The target is a domain of the human cation-independent mannose-6-phosphate receptor (an MRH domain): ENCTVFDSQAGFSFDLSPLTKKNGAYKVETKKYDFYINVCGPVSVSPCQPDSGACQVAKSDEKTWNLGLSNAKLSYYDGMIQLNYRGGTPYNNERHTPRATLITFLCDRDAGVGFPEYQEEDNSTYNFRWYTSYACPE

The starting binder is a nanobody: EVQLVESGGGLVQPGRSLTLSCAASGFTIDGYTMGWYRQAPGKQRELVAAITDNGTNYADSVKGRFTISRDNAKNSIYLQMNSLRPEDTALYYCAAREPGTTWTYWGQGTQVTVSS

In silico complex, binder last:
């Protein structure tokens, strides 16, 4: 429920709840797709499934994929805050691999809230980087 | 030797447009993430727009009004600012970084003032 994570080795606590949209989502535009993402909560955008933490919509025909369920918690790994949404729309492959999303939050004291930046789809996971002042140790 | 030089700022009335330019020298912008930041008086600097090889991203406050673009041949990026509002008044900075790293290069900024 809390959008927080604690680095017990360094003693830093991080709270990303200011990034959570109560209604709506962060929209990330690419040439063929729009992505909708939230932090510590579901996306609230009409074509997206209500339990989506991240959602992909094709610009050509509005076909929609769930990129992972919003029921994930923040983790702190190797100096980085991460959020991993899992259990999304399966690929049409032999294994029916569920789609997932990995958001890596990076400190940028000048960014304010910032915004997610799409990186790539790799190994069934949609990768985003998000530079934000809220990922900075205080 | 490395420089980012912003230009195109000025005093404009609300509702008008400006185009900011950022010319890079000493490195090629190809492969870098390029961004525009702004800092209003008495406020913290904020990221306004970024362009990567994968697309563009905008802060909610400027989405639909501002457009970032890149011209690798001129080693430059641009910020088209339409429907300007008084709250867009700020010193605008160009910045460059390799993806996944901290910002490597910063410009000195160009002032935009939106006032009647």
């Amino acid at each position: 429920e809390n959008c927080t994570v604690f680095d017990s080795q360094a003693g830093f606590s991080f709270d990303l709840s200011p990034l959570t949209k109560k209604n709506g989502a962060y929209k990330v535009e690419t040439k063929k797709y729009d992505f909708y993402i939230n932090v510590c909560g579901p996306v609230s955008v009409s074509p997206c499934q209500p339990d989506s933490g991240a959602c992909q919509v094709a610009k050509s025909d509005e076909k929609t994929w769930n990129l992972g369920l919003s029921n994930a918690k923040l983790s702190y790994y190797d100096g980085m805050i991460q959020l991993n949404y899992r259990g999304g729309t399966p690929y049409n492959n032999e294994r029916h691999t569920p789609r997932a999303t990995l958001i890596t939050f990076l400190c940028d004291r000048d960014a304010g809230v910032g915004f997610p930046e799409y990186q790539e789809e790799d190994n069934s996971t949609y990768n985003f980087r998000w530079y934000t002042s809220y990922a900075c140790p205080e | 030797e490395v420089q980012l030089v912003e230009s195109g700022g000025g005093l404009v009335q609300p509702g008008r447009s400006l185009t900011l330019s950022c010319a890079a020298s000493g490195f090629t912008i190809d492969g870098y993430t390029m961004g525009w930041y702004r800092q209003a008086p008495g406020k913290q600097r904020e990221l306004v727009a970024a362009i990567t090889d994968n697309g563009t991203n905008y802060a909610d406050s400027v989405k639909g009004r501002f457009t970032i673009s890149r011209d690798n041949a001129k080693n430059s990026i641009y910020l088209q600012m339409n429907s300007l509002r008084p709250e867009d008044t700020a010193l605008y900075y160009c910045a460059a970084r390799e993806p996944g790293t901290t910002w490597t290069y910063w410009g000195q900024g160009t002032q935009v003032t939106v006032s009647s």

Numbering is sequential along each chain and follows no antibody scheme. The site spans target strands and loops, where aromatic Phe115, Tyr118 and Tyr131 lie among acidic Asp108, Asp110 and Glu117. The nanobody meets it with its framework and two binding loops, CDR2 and CDR3. All structures and outcomes here are computed, and none is measured. Each candidate is compared with the baseline, the best design so far, and its edits are dropped unless it takes over that role.

What does phenylalanine in place of Arg97 do in CDR3? It is predicted to impair binding severely. Arginine forms a salt bridge with target Glu117 and rests against target Tyr131. Phenylalanine cannot pair with the acid, which may be why this candidate has no reliable placement on the target.

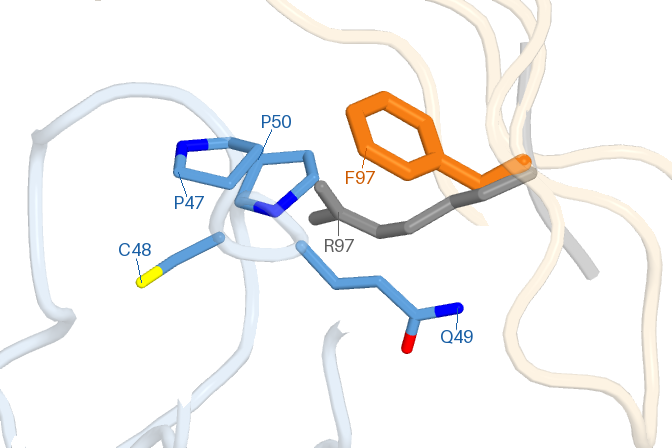
Phenylalanine (orange) in place of Arg97 (gray), with the old binder overlaid on the new pose and target Pro47, Cys48, Gln49 and Pro50 in blue. Each close-up shows one of several predicted models, with close polar atoms joined by dashes; the description keeps to bonds found in a majority of the models.

How does methionine in place of Gly100 fare in the same loop? It is expected to reduce affinity. Glycine's backbone hydrogen bond to target Tyr131 gives way to a glancing contact with target Arg129. Hydrogen bonds are also gained and lost elsewhere, suggesting that the added side chain disturbs the fit.

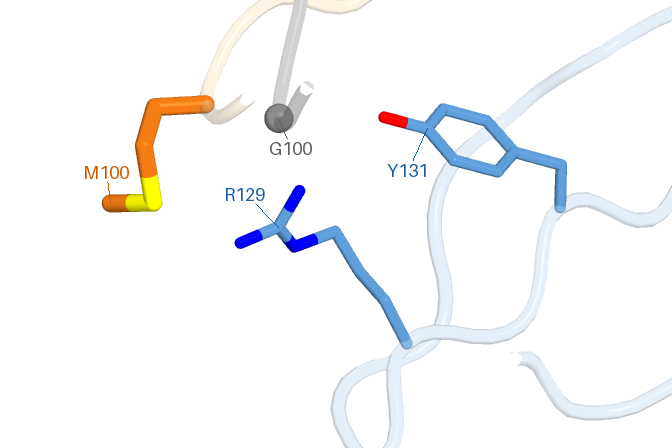
Methionine in place of Gly100, with target Arg129 and Tyr131.

What about leucine in place of Asn54, in CDR2? This edit is predicted to impair binding greatly. Asparagine hydrogen-bonds to the backbone of target Tyr118 and Gln119, which leucine's side chain cannot do. No dependable pose emerges, so the starting design seems to rely on those bonds.

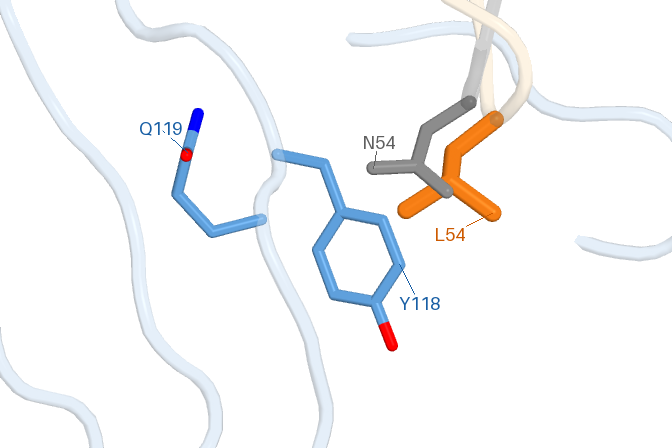
Leucine in place of Asn54, with target Tyr118 and Gln119.

What follows from methionine in place of Asn57, also in CDR2? It is predicted to improve binding and becomes the baseline. Asparagine lies against target Phe115 and Glu117, whereas methionine reaches target Tyr26, Phe115 and Pro116, a largely nonpolar patch that plausibly suits a flexible, oily chain. The binder shifts, bringing its Thr33 and Thr52 to target Glu117 and its Tyr58 to target Glu29, while giving up some framework contacts with target Asp108 and Asp110.

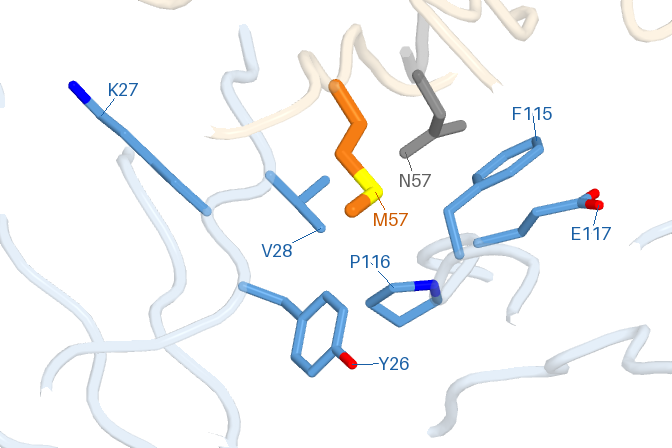
Methionine in place of Asn57, with target Tyr26, Phe115, Pro116 and Glu117.

Next door, what does isoleucine in place of Thr56 do? It is expected to enhance affinity and joins Met57 in the baseline. Both residues make the same backbone-to-backbone hydrogen bond with target Glu29, so the contacts do not explain the gain.

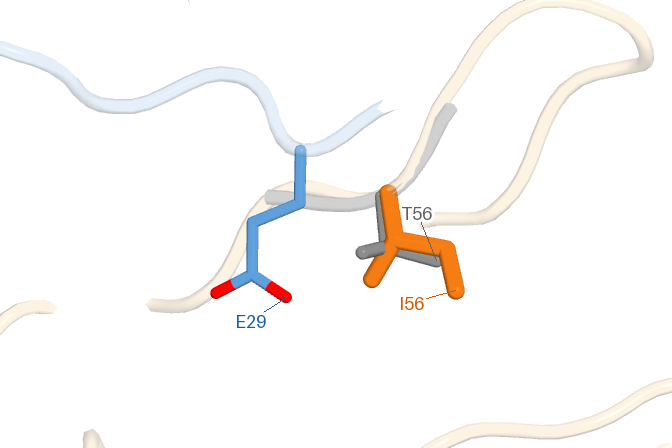
Isoleucine in place of Thr56, with target Glu29.

What happens with histidine in place of Ile56 and, in CDR3, valine in place of Thr101? Together they are predicted to impair binding. Histidine keeps the backbone bond to target Glu29, adding another hydrogen bond and packing there. Valine's backbone bonds to target Tyr131, which threonine only grazes in this baseline. However, binder Thr52, Asn54 and Tyr58 lose packing, which may outweigh the gains. Neither edit can be blamed alone.

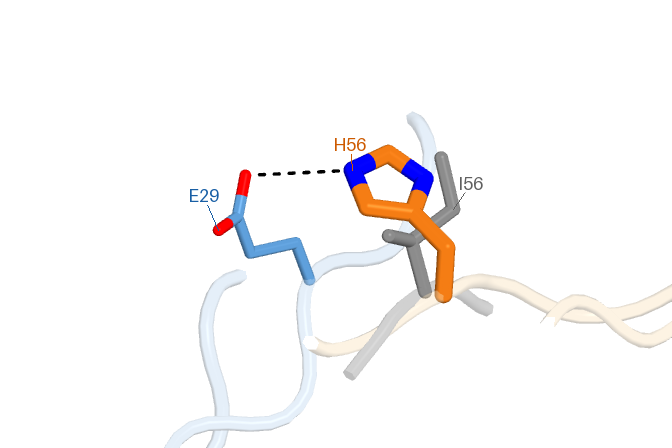
Histidine in place of Ile56, with target Glu29.

How does leucine in place of Asn54 behave on the present baseline? Predicted binding is essentially unchanged. Leucine gives up the hydrogen bonds to target Tyr118 and Gln119 but settles against both residues. With Met57 and Ile56 present, the binder apparently depends less on those bonds, so an edit's effect can change with its neighbours. Asn54 stays for this baseline.

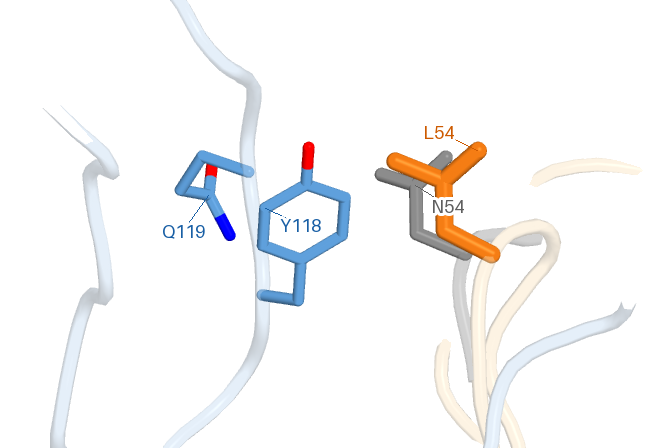
Leucine in place of Asn54, with target Tyr118 and Gln119.

And tryptophan in place of Asn54? It is expected to reduce affinity. The large ring touches target Val28, Thr30, Phe35, Tyr118 and Phe128, but asparagine's hydrogen bonds disappear and binder Arg97 comes away from target Tyr131. Since leucine sheds the same bonds without penalty on this baseline, bulk is the likelier problem.

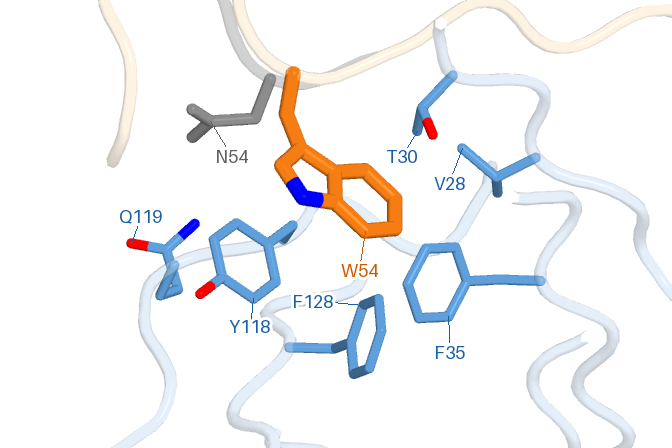
Tryptophan in place of Asn54, with target Val28, Thr30, Phe35, Tyr118 and Phe128.

What does tryptophan in place of Met57 bring? It is predicted to impair binding. In this baseline methionine contacts target Val28 and Phe115, and tryptophan retains only Phe115. Binder Tyr58 and Trp103 also lose packing. A rigid ring probably fits this patch less well than a pliable chain.

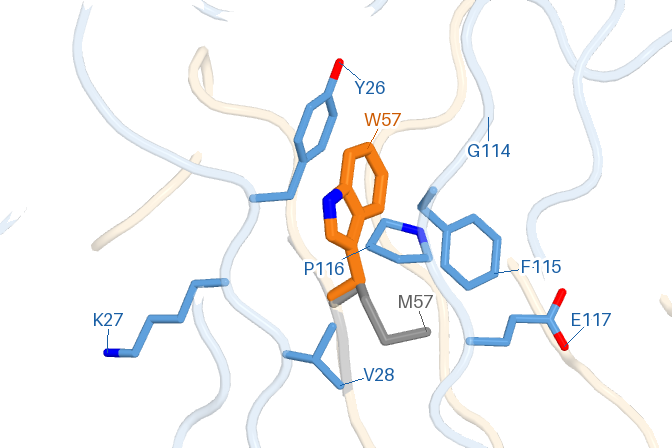
Tryptophan in place of Met57, with target Tyr26, Val28, Phe115 and Pro116.

Back in CDR3, how does leucine in place of Thr102 fare? The edit is expected to reduce affinity. Either side chain sits against target Asp108, leaving no change in contacts to explain the result. A small polar residue may simply be a better neighbour for that acid.

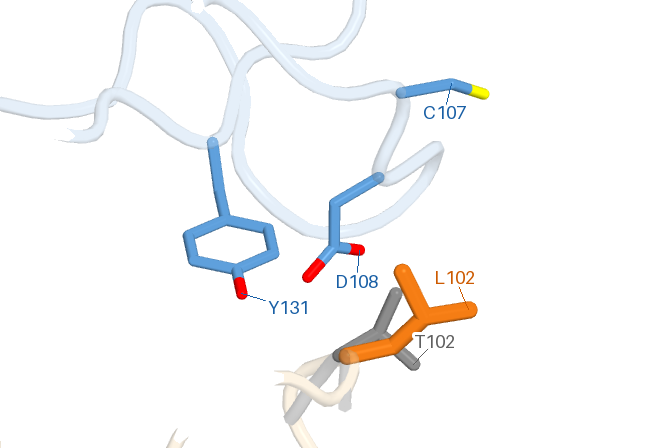
Leucine in place of Thr102, with target Cys107, Asp108 and Tyr131.

What comes of leucine in place of Asn54 together with alanine in place of Gly55? This CDR2 pair is predicted to improve binding, and both edits enter the baseline. Leucine keeps the packing against target Tyr118 without asparagine's hydrogen bonds. Glycine skims target Glu29 and Thr30, and alanine extends that light touch to target Val28 and Tyr118. Leucine alone is neutral on the same baseline, so alanine appears to make the difference, by itself or in concert with leucine. Its methyl group may fill a small gap or stiffen the loop.

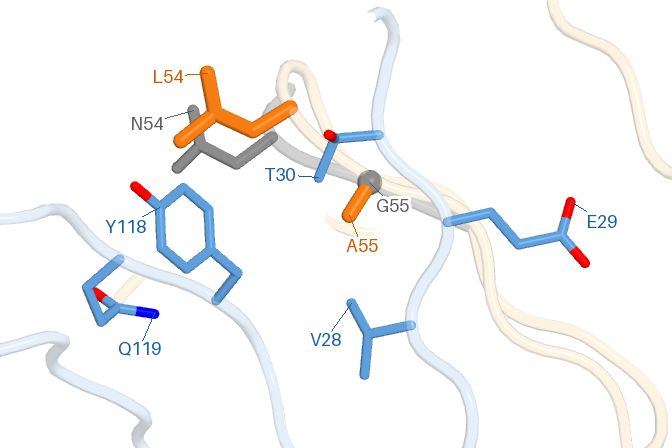
Leucine in place of Asn54 and alanine in place of Gly55, with target Val28, Glu29, Thr30 and Tyr118.

What about asparagine in place of Met57, with arginine in place of Thr101? The combination is expected to reduce affinity. Asparagine holds on to target Phe115 but loses methionine's contacts with target Tyr26 and Pro116, while arginine preserves the backbone bond to target Tyr131. Lost nonpolar packing would agree with the earlier result at position 57, though this candidate does not separate the two edits.

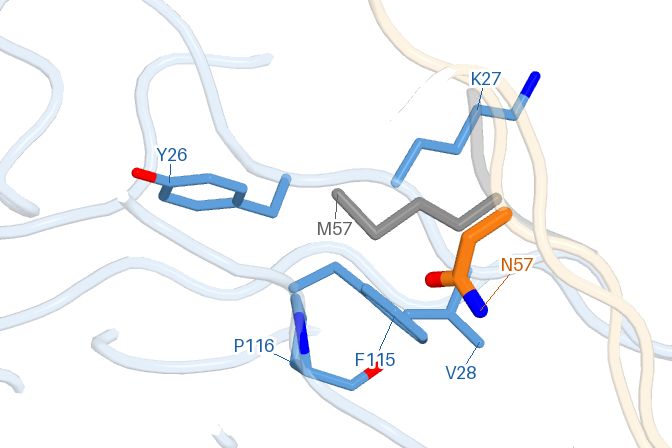
Asparagine in place of Met57, with target Tyr26, Phe115 and Pro116.

How does isoleucine in place of Ala50 affect the CDR2 interface? It is predicted to impair binding slightly. Alanine rests against target Phe115, which the larger isoleucine only brushes, and binder Thr33 and Thr52 lose contacts with target Glu117. There may be too little room for a branched side chain.

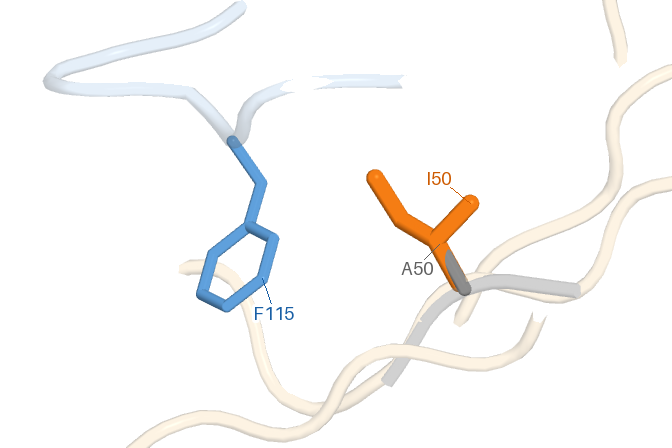
Isoleucine in place of Ala50, with target Phe115.

What does histidine in place of Tyr58 do at the other end of CDR2? Expected affinity stays about level, and the baseline keeps tyrosine. Packing against target Glu29 dwindles to faint contact with target Lys27 and Glu29, and binder Gly100 and Thr101 lose their backbone bonds to target Tyr131. The contacts leave unclear why this costs so little.

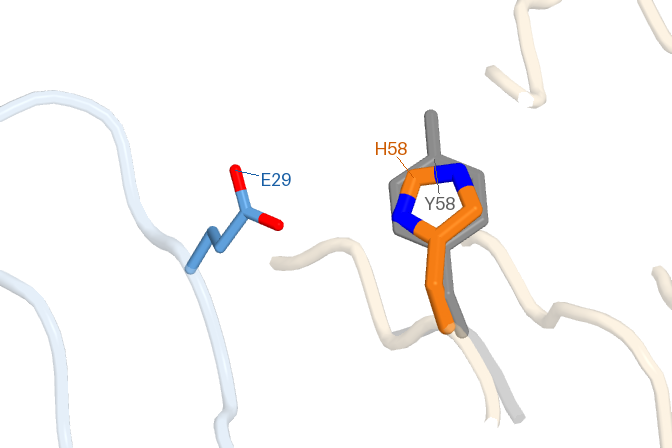
Histidine in place of Tyr58, with target Glu29.

What is the effect of histidine in place of Trp103, in CDR3? Predicted binding hardly changes, so tryptophan remains. It makes a backbone hydrogen bond to target Asp108 and lies against target Ala111 and Phe115, whereas histidine finds no lasting partner. A new salt bridge from binder Arg97 to target Asp108 may help compensate.

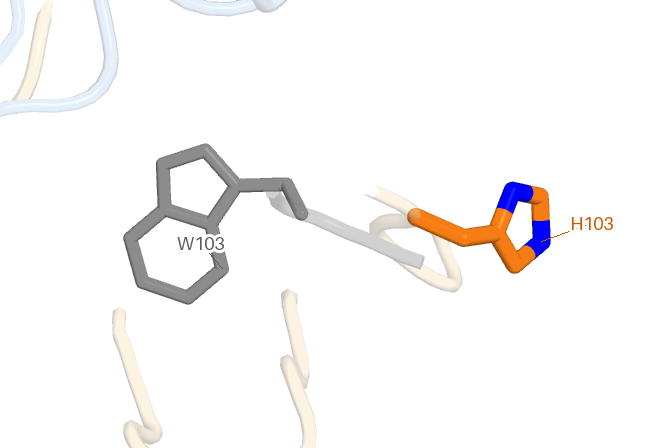
Histidine in place of Trp103, with the old binder overlaid on the new pose.

The best design overall carries Leu54, Ala55, Ile56 and Met57, all in CDR2. Together these edits are predicted to improve binding greatly over the start, and the interface is modelled with confidence.

Its sequence is: EVQLVESGGGLVQPGRSLTLSCAASGFTIDGYTMGWYRQAPGKQRELVAAITDLAIMYADSVKGRFTISRDNAKNSIYLQMNSLRPEDTALYYCAAREPGTTWTYWGQGTQVTVSS

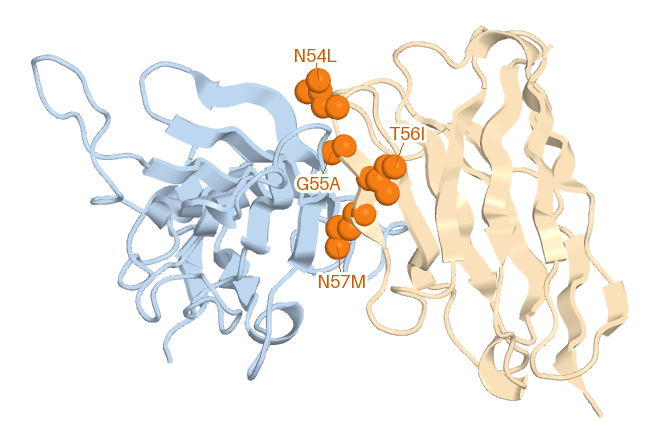
The final complex, with the target in pale blue, the binder in pale orange and the side chains that differ from the start as orange spheres.

Against this target, the predictions favor a nonpolar CDR2 stretch of modest bulk. Flexible Met57 covers target Tyr26, Phe115 and Pro116, Ile56 pairs its backbone with target Glu29, and Leu54, accompanied by Ala55, meets target Tyr118. Leucine at 54 is tolerated with Ile56 and Met57 in place, but not in the starting design. Around this stretch, the predictions favor Arg97 for its charge pairing with target Glu117, small Ala50 beside target Phe115, Gly100 at target Tyr131 and polar Thr102 beside target Asp108. Binder positions 58 and 103 are more forgiving, each accepting histidine. The edits to avoid, by these predictions, are phenylalanine at 97, tryptophan at 54 or 57, methionine at 100, leucine at 102 and, more mildly, isoleucine at 50.